The target is a YbgC/FadM family acyl-CoA thioesterase from Actinomycetes, one of a family of enzymes that cleave the thioester bond of acyl-CoA molecules. Its sequence, which may be one domain of the full protein, is: MTFTIAIVVRGYELDTQGHLNQAVYLQYTEHARWEMLRAAGLPQDKLITAGVGPVVLETNIKYLRELRGGDEVTVDTDIEYSGGKTFTFRHEIRKLDGTVAAEARVVGGLLDLRERKLLPAPAERFGALAERPDLLGL

The binder is an 80-residue helical miniprotein, and it began as: SQEELYQRVFVSPYKKAGSDEEFAKAIYNKFPHFTHSELYRILKKTGLLDKFMEGMRKSKSPRLQTKYRKFLKWLKENNQ

Co-folded model of the target and the binder:
Amino acid sequence: MTFTIAIVVRGYELDTQGHLNQAVYLQYTEHARWEMLRAAGLPQDKLITAGVGPVVLETNIKYLRELRGGDEVTVDTDIEYSGGKTFTFRHEIRKLDGTVAAEARVVGGLLDLRERKLLPAPAERFGALAERPDLLGL
Amino acid sequence: SQEELYQRVFVSPYKKAGSDEEFAKAIYNKFPHFTHSELYRILKKTGLLDKFMEGMRKSKSPRLQTKYRKFLKWLKENNQ
């Protein structure tokens, strides 16, 4: 199961060469992660009320193709759990013709907002809070 | 619009699928969060509804047969 959203590249997201700014690729992946969480029943306000928040610890991205204004892409996302305090999102940004424009791995954790420490079992906490834990690989 | 974008997005897995069954599998694998209503609107507008339904109907996959029965129930309950 791979959670998929679609995005159209906007003109104000382009760099001076008319290509998607390298930082905006990361913004697309972040948007996809929050859309996935929201669809699973974990919008940001629910997580804050539960006293937790996802944090990014590491990002690795490979830029494989330039994108231009008006390009239509999908962002595919899945999640894996380490068995410890971390989980990894995998993202693939594709043009509709199947061309892979970027691949990313984002290592994260669930921060206890009061204690400012990573929770030891994020999969269990997601499973307890989510309306659709299946969308989060659970 | 976002709906028009997803209409174009659905055409890609259709063109890549080697069968109607592979098309139906691809849609559920990528869009497990879409409701029956969202799927119906996009599939009807793109002209892919019959192929989607046939892919499930003919499938030997228990998962797709369950999806087929649930989608048919939704269609009946919504006068479709």

In the starting model, two parts of the binder met the target. Along helix 1, Leu5 lay against the target's Ala6, Ile7, Val8 and Glu72, Tyr6 packed on Ile5 and Ala6 and bonded to the backbone of Ala6, Arg8 formed a salt bridge with Glu72, Val9 sat on Thr74, and Ser12 bonded to the backbone of Leu96. The end of helix 2 and the loop after it, binder residues 29 to 33, ran beside the target's N-terminal strand and also reached Ala39, Asp76, Arg132 and Leu135. Structures and changes in binding alike are a computational model's predictions; nothing here was observed in an experiment. Each round below changed the template, meaning the best design so far.

Round 1 made the edit K16R, on helix 1. Binding of this binder to the target, given K16R, was predicted to stay level, so the template was unchanged. Lys16 had sat near the target's Arg94, an unhelpful pairing of like charges. Arg16 came only lightly near Leu96, Asp97 and Gly98. It carries the same positive charge, which may be why little changed.

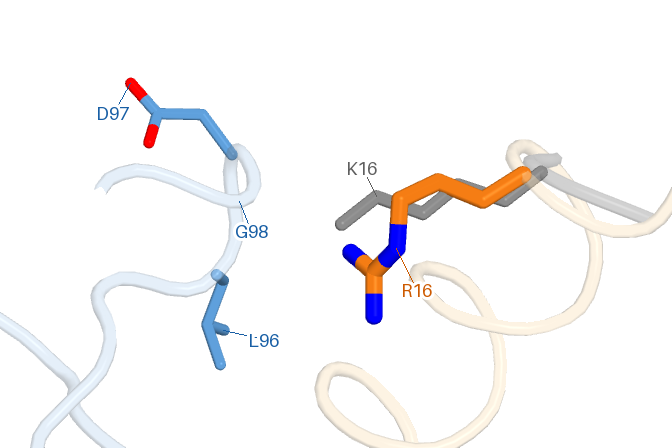
K16R on the binder, with the old side chain in gray, the new one in orange and the target's Leu96, Asp97 and Gly98 in blue. Dashes in these pictures mark polar contacts in a single prediction; the text counts only contacts that most of the models share.

Round 2 made the edit L5R, also on helix 1. Predicted affinity of the binder for the target following L5R, with the template as reference, decreased sharply, and the edit was dropped. Leu5 had been packed on Ala6, Ile7, Val8 and Glu72 of the target. With arginine there, the model no longer placed the binder reliably. A likely reason is that a long, charged side chain is costly to bury among nonpolar neighbors.

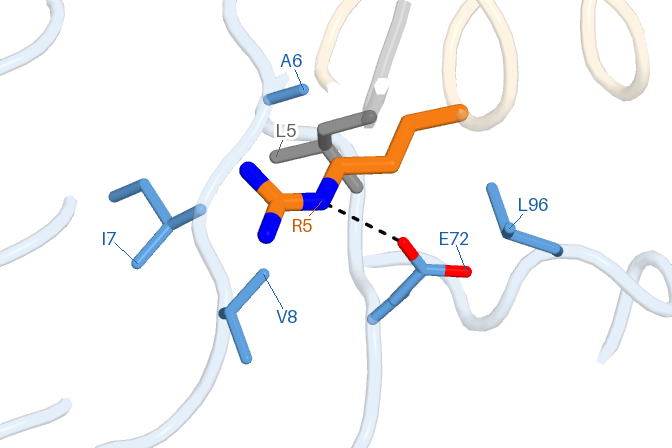
L5R on the binder, near the target's Ala6, Ile7, Val8, Glu72 and Leu96.

Round 3 joined two edits, Q2V/H33T. Relative to the template, the predicted affinity of this binder for the target was greatly lowered, and the template stood. Gln2, near the start of helix 1, had only grazed Ala6, while His33, in the loop, had packed on the target's Phe3 and Ala39. The variant had no dependable placement, so its contacts cannot be read. Threonine is smaller than histidine and may have covered Phe3 less well, but the pair was never separated.

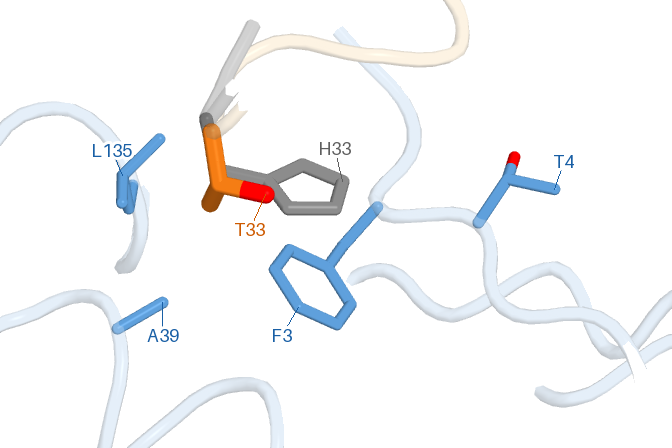
H33T on the binder, laid onto the earlier design's pose, near the target's Phe3, Thr4, Ala39 and Leu135.

Round 4 joined K30E/P32Y. Bearing these substitutions, the binder was predicted to bind the target far less strongly, and they were not kept. Lys30, on helix 2, had paired with the target's Asp76 and packed on Thr4; Pro32 had packed on Met1 and Leu135. Once again the model gave no trustworthy arrangement. Glutamate would put a negative charge near Asp76, a plausible source of repulsion, though the part played by P32Y is unknown.

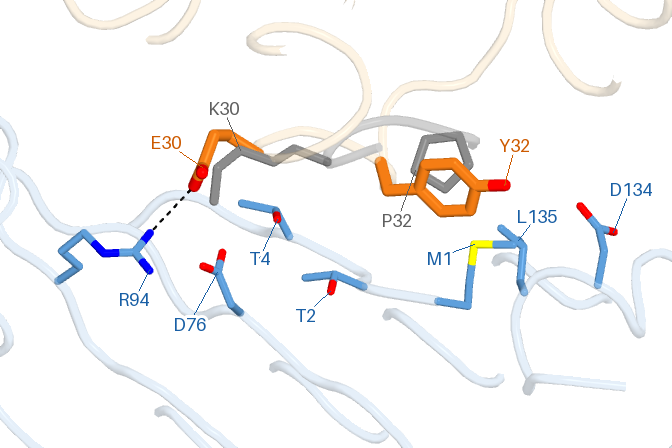
K30E and P32Y on the binder, near the target's Met1, Thr2, Thr4, Asp76, Arg94, Asp134 and Leu135.

Round 5 joined K16I/K30H. Of the two, the template and the K16I/K30H variant, the better predicted binder of the target was the variant, by a clear margin, and it became the new template. Ile16 made no steady contact, but the like charge near Arg94 was gone. His30 gave up the salt bridge with Asp76, yet packed on both Thr2 and Thr4 and gained a further hydrogen bond to Thr4. Histidine's flat, polar ring may suit these small polar residues, but the two edits cannot be credited separately.

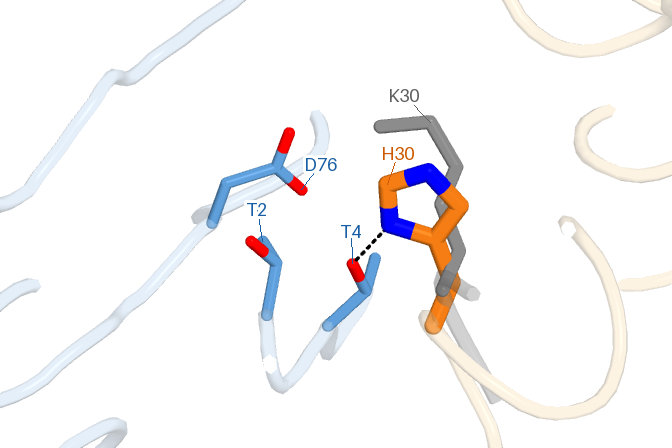
K30H on the binder, near the target's Thr2, Thr4 and Asp76.

Round 6 made the single edit H33Q in the loop. Binding of this binder to the target, given H33Q, was predicted to rise clearly, and the edit was carried forward. His33 had packed on Phe3 and Ala39. Gln33 kept Phe3, let go of Ala39, and added a side-chain hydrogen bond to the backbone of the target's Thr4. That extra polar contact is the likeliest reason for the gain. Ser12 also regained its bond to the backbone of Leu96.

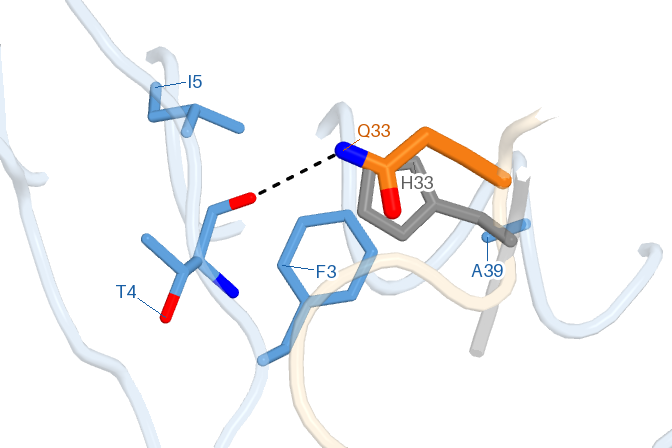
H33Q on the binder, near the target's Phe3, Thr4, Ile5 and Ala39.

Round 7 made the edit K15T on helix 1. Predicted affinity of the binder for the target following K15T, with the template as reference, decreased, and lysine was retained. In the template, Lys15 packed on the target's Thr74 and formed a salt bridge with Asp76. Thr15 held no lasting contact, and His30 lost some of its own. Threonine is short and uncharged, so it cannot replace that salt bridge, which probably accounts for the loss.

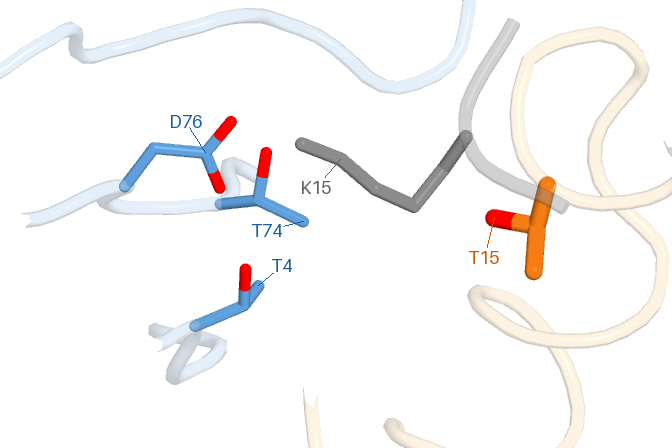
K15T on the binder, near the target's Thr4, Thr74 and Asp76.

Round 8 made the edit V9L on helix 1. Relative to the template, the predicted affinity of this binder for the target was lowered by a large amount, so valine remained. Val9 had packed on Thr74 and Leu96; Leu9 kept only Thr74. Both side chains are nonpolar, so size is the likelier issue: leucine may be too bulky for this spot.

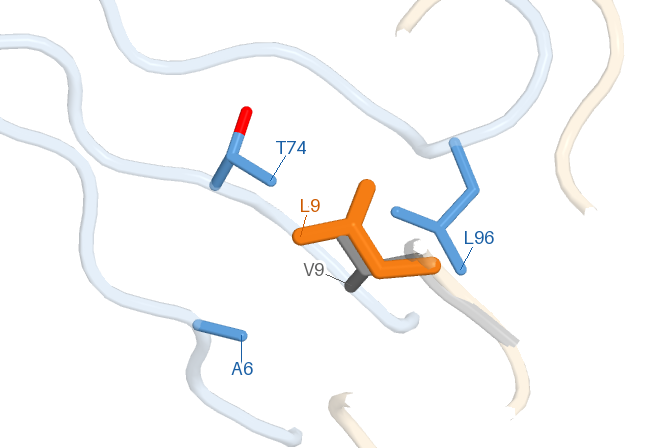
V9L on the binder, near the target's Ala6, Thr74 and Leu96.

Round 9 joined Q2E/L5I. Bearing these substitutions, the binder was predicted to bind the target less strongly, and the template was kept. Ile5 still packed on Ala6 and Val8 but lost Ile7 and Glu72, while Glu2 lost the light touch Gln2 had on Ala6. Isoleucine is as greasy as leucine but differently shaped, which may explain the poorer coverage. Q2E could also have contributed.

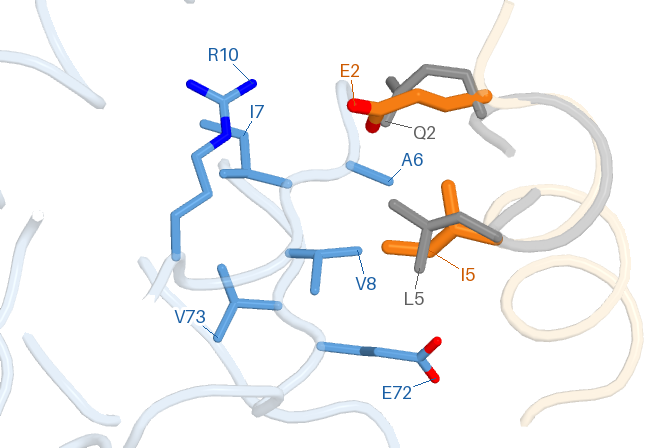
L5I and Q2E on the binder, near the target's Ala6, Ile7, Val8, Arg10, Glu72 and Val73.

Round 10 joined R8M/P32V. Of the two, the template and the R8M/P32V variant, the better predicted binder of the target was the template, by a wide margin. Arg8 had held a salt bridge with Glu72, and Pro32 had packed on Phe3 and Leu135. The model could not settle on a pose for the variant. Methionine has no charge to offer Glu72, a probable part of the problem, but P32V changed alongside it.

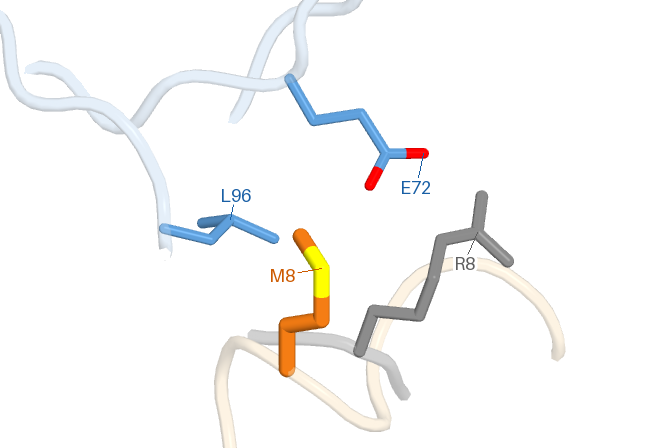
R8M on the binder, laid onto the earlier design's pose, near the target's Glu72 and Leu96.

Round 11 joined R8K/Y14Q. Binding of this binder to the target, given R8K/Y14Q, was predicted to drop steeply, and neither edit was kept. Lys8 is still positive but only brushed Glu72, and Gln14 lost the packing that Tyr14 had on the target's Asp97 and Gly98. The whole binder shifted, and Ser12 lost its bond to Leu96. Glutamine lacks tyrosine's aromatic ring, which may matter here, but the two effects are tangled.

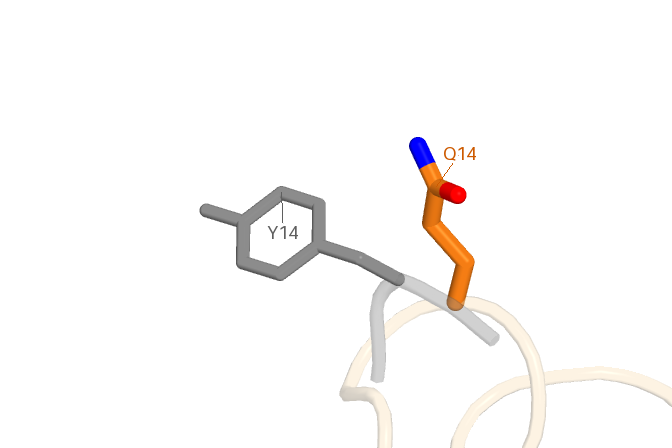
Y14Q on the binder, with the old binder laid onto the new pose and no target residue close enough to be drawn.

Round 12 joined Y6W/Q33N. Predicted affinity of the binder for the target following these edits, with the template as reference, decreased greatly, so both were dropped. Tyr6 had packed on Ile5 and Ala6 and bonded to the backbone of Ala6; Gln33 had packed on Phe3 and bonded to the backbone of Thr4. No reliable pose replaced these contacts. Tryptophan is larger than tyrosine and asparagine shorter than glutamine, so either could have fitted badly.

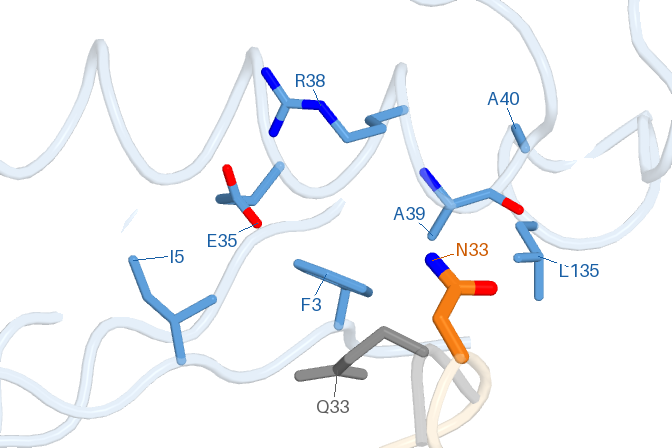
Q33N on the binder, laid onto the earlier design's pose, near the target's Phe3, Ile5, Glu35, Arg38, Ala39, Ala40 and Leu135.

Round 13 joined three edits, P13F/I16L/N29D. Relative to the template, the predicted affinity of this binder for the target was clearly raised, and all three were carried forward. Leu16 packed on Asp97, where Ile16 had touched nothing steadily. Asp29 paired with Thr2 through its backbone, and His30 gained a backbone bond to Thr4. Phe13 made no steady contact, and Tyr14 and Lys15 lost some packing. These contacts do not show which edit helped.

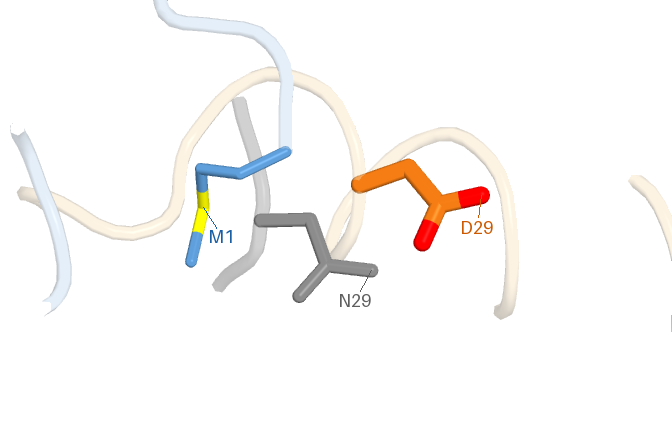
N29D on the binder, near the target's Met1.

Round 14 joined V9I/H30F. Bearing these substitutions, the binder was predicted to bind the target far less strongly, and the template stayed. Ile9 actually touched more of the target, adding Ala6 and Leu96 to Thr74. Phe30 kept its backbone bonds to Thr4 but lost the additional hydrogen bond there. Phenylalanine's side chain cannot form such a bond, which may be part of the cost, though the contacts do not fully explain so large a fall.

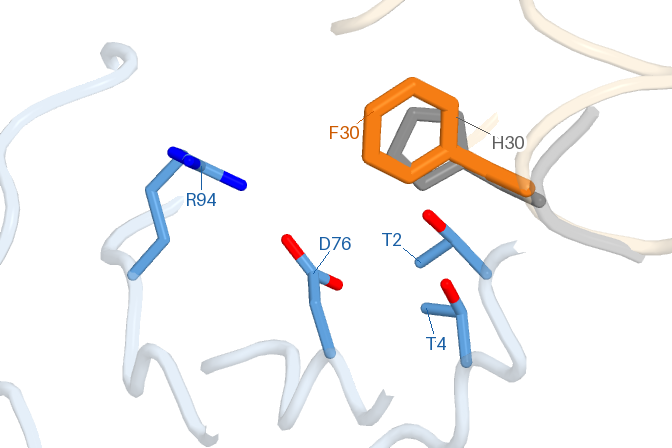
H30F on the binder, near the target's Thr2, Thr4, Asp76 and Arg94.

Round 15 joined L16F/Q33F. Of the two, the template and the L16F/Q33F variant, the better predicted binder of the target was the template. Phe16 packed on Gly98 as well as Asp97, and Phe33 kept Phe3 but lost the bond to the backbone of Thr4. A nonpolar ring cannot replace glutamine's polar contact, a likely factor, though L16F may have played a part.

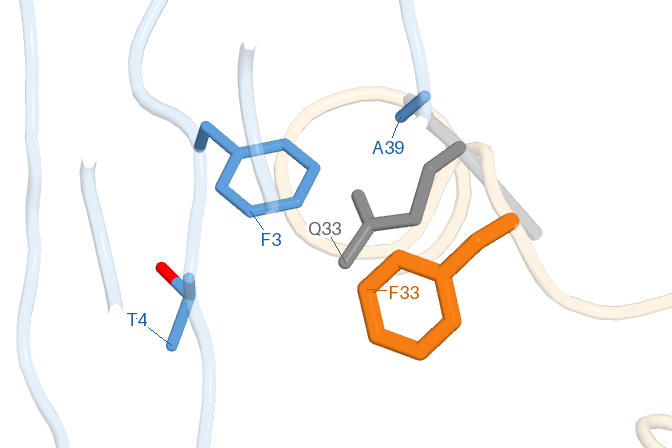
Q33F on the binder, near the target's Phe3, Thr4 and Ala39.

Round 16 joined L5M/Y6F/Q33E. Binding of this binder to the target, given these three edits, was predicted to drop heavily, and the template stood. Met5 touched the same residues as Leu5. Phe6 barely reached Thr4 and Ala6, and Glu33 kept Phe3 but lost Thr4. Phenylalanine lacks tyrosine's hydroxyl, so it could not keep the bond to Ala6; how much each edit cost is unresolved.

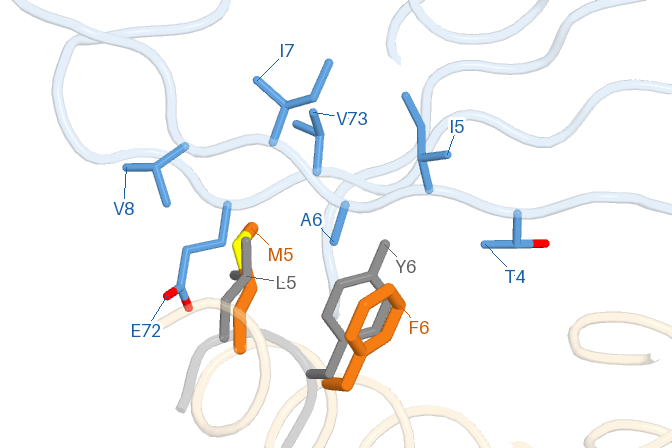
L5M and Y6F on the binder, near the target's Thr4, Ile5, Ala6, Ile7, Val8, Glu72 and Val73.

The best design overall was therefore the one from round 13, which carries P13F, K16L, N29D, K30H and H33Q and is predicted to bind far more strongly than the start: SQEELYQRVFVSFYKLAGSDEEFAKAIYDHFPQFTHSELYRILKKTGLLDKFMEGMRKSKSPRLQTKYRKFLKWLKENNQ

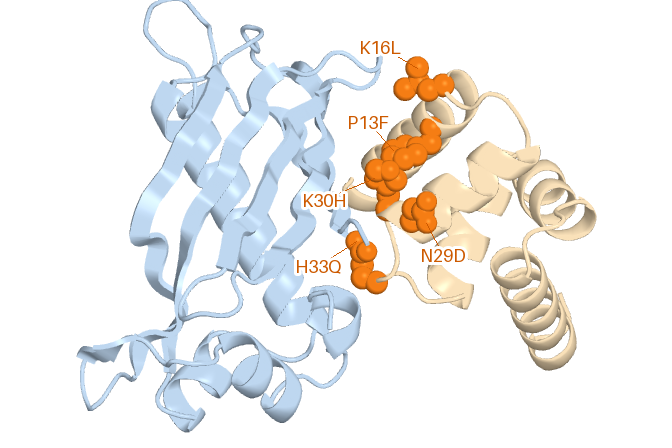
The whole final complex, with the target in pale blue, the binder in pale orange, and the side chains that differ from the start as orange spheres.

What the predictions favor is a helix that lays a nonpolar strip, flanked by well-placed polar groups, against the target's strands. Position 5 wants leucine: arginine alone was very costly, and isoleucine and methionine appeared only in losing combinations. Position 9 wants the compact valine, since leucine alone was much worse. Lysine at 15 helped, probably through Asp76. Tyr6 and Arg8 look important for reaching Ala6 and Glu72, but every change to them came with another edit, so that lesson is less certain.

Beside the target's N-terminal strand, position 33 favors glutamine, which packs on Phe3 and bonds to the backbone of Thr4; it beat histidine on its own. Histidine at 30 and proline at 32 belong to the best design, but their individual worth was never isolated. Position 16 tolerated lysine or arginine equally, and the gains came in sets that placed isoleucine and then leucine there. The main things to avoid are charge in the nonpolar patch at position 5, extra bulk at position 9, and, more tentatively, a negative charge facing Asp76 or the loss of the polar contacts to Thr4 and Glu72.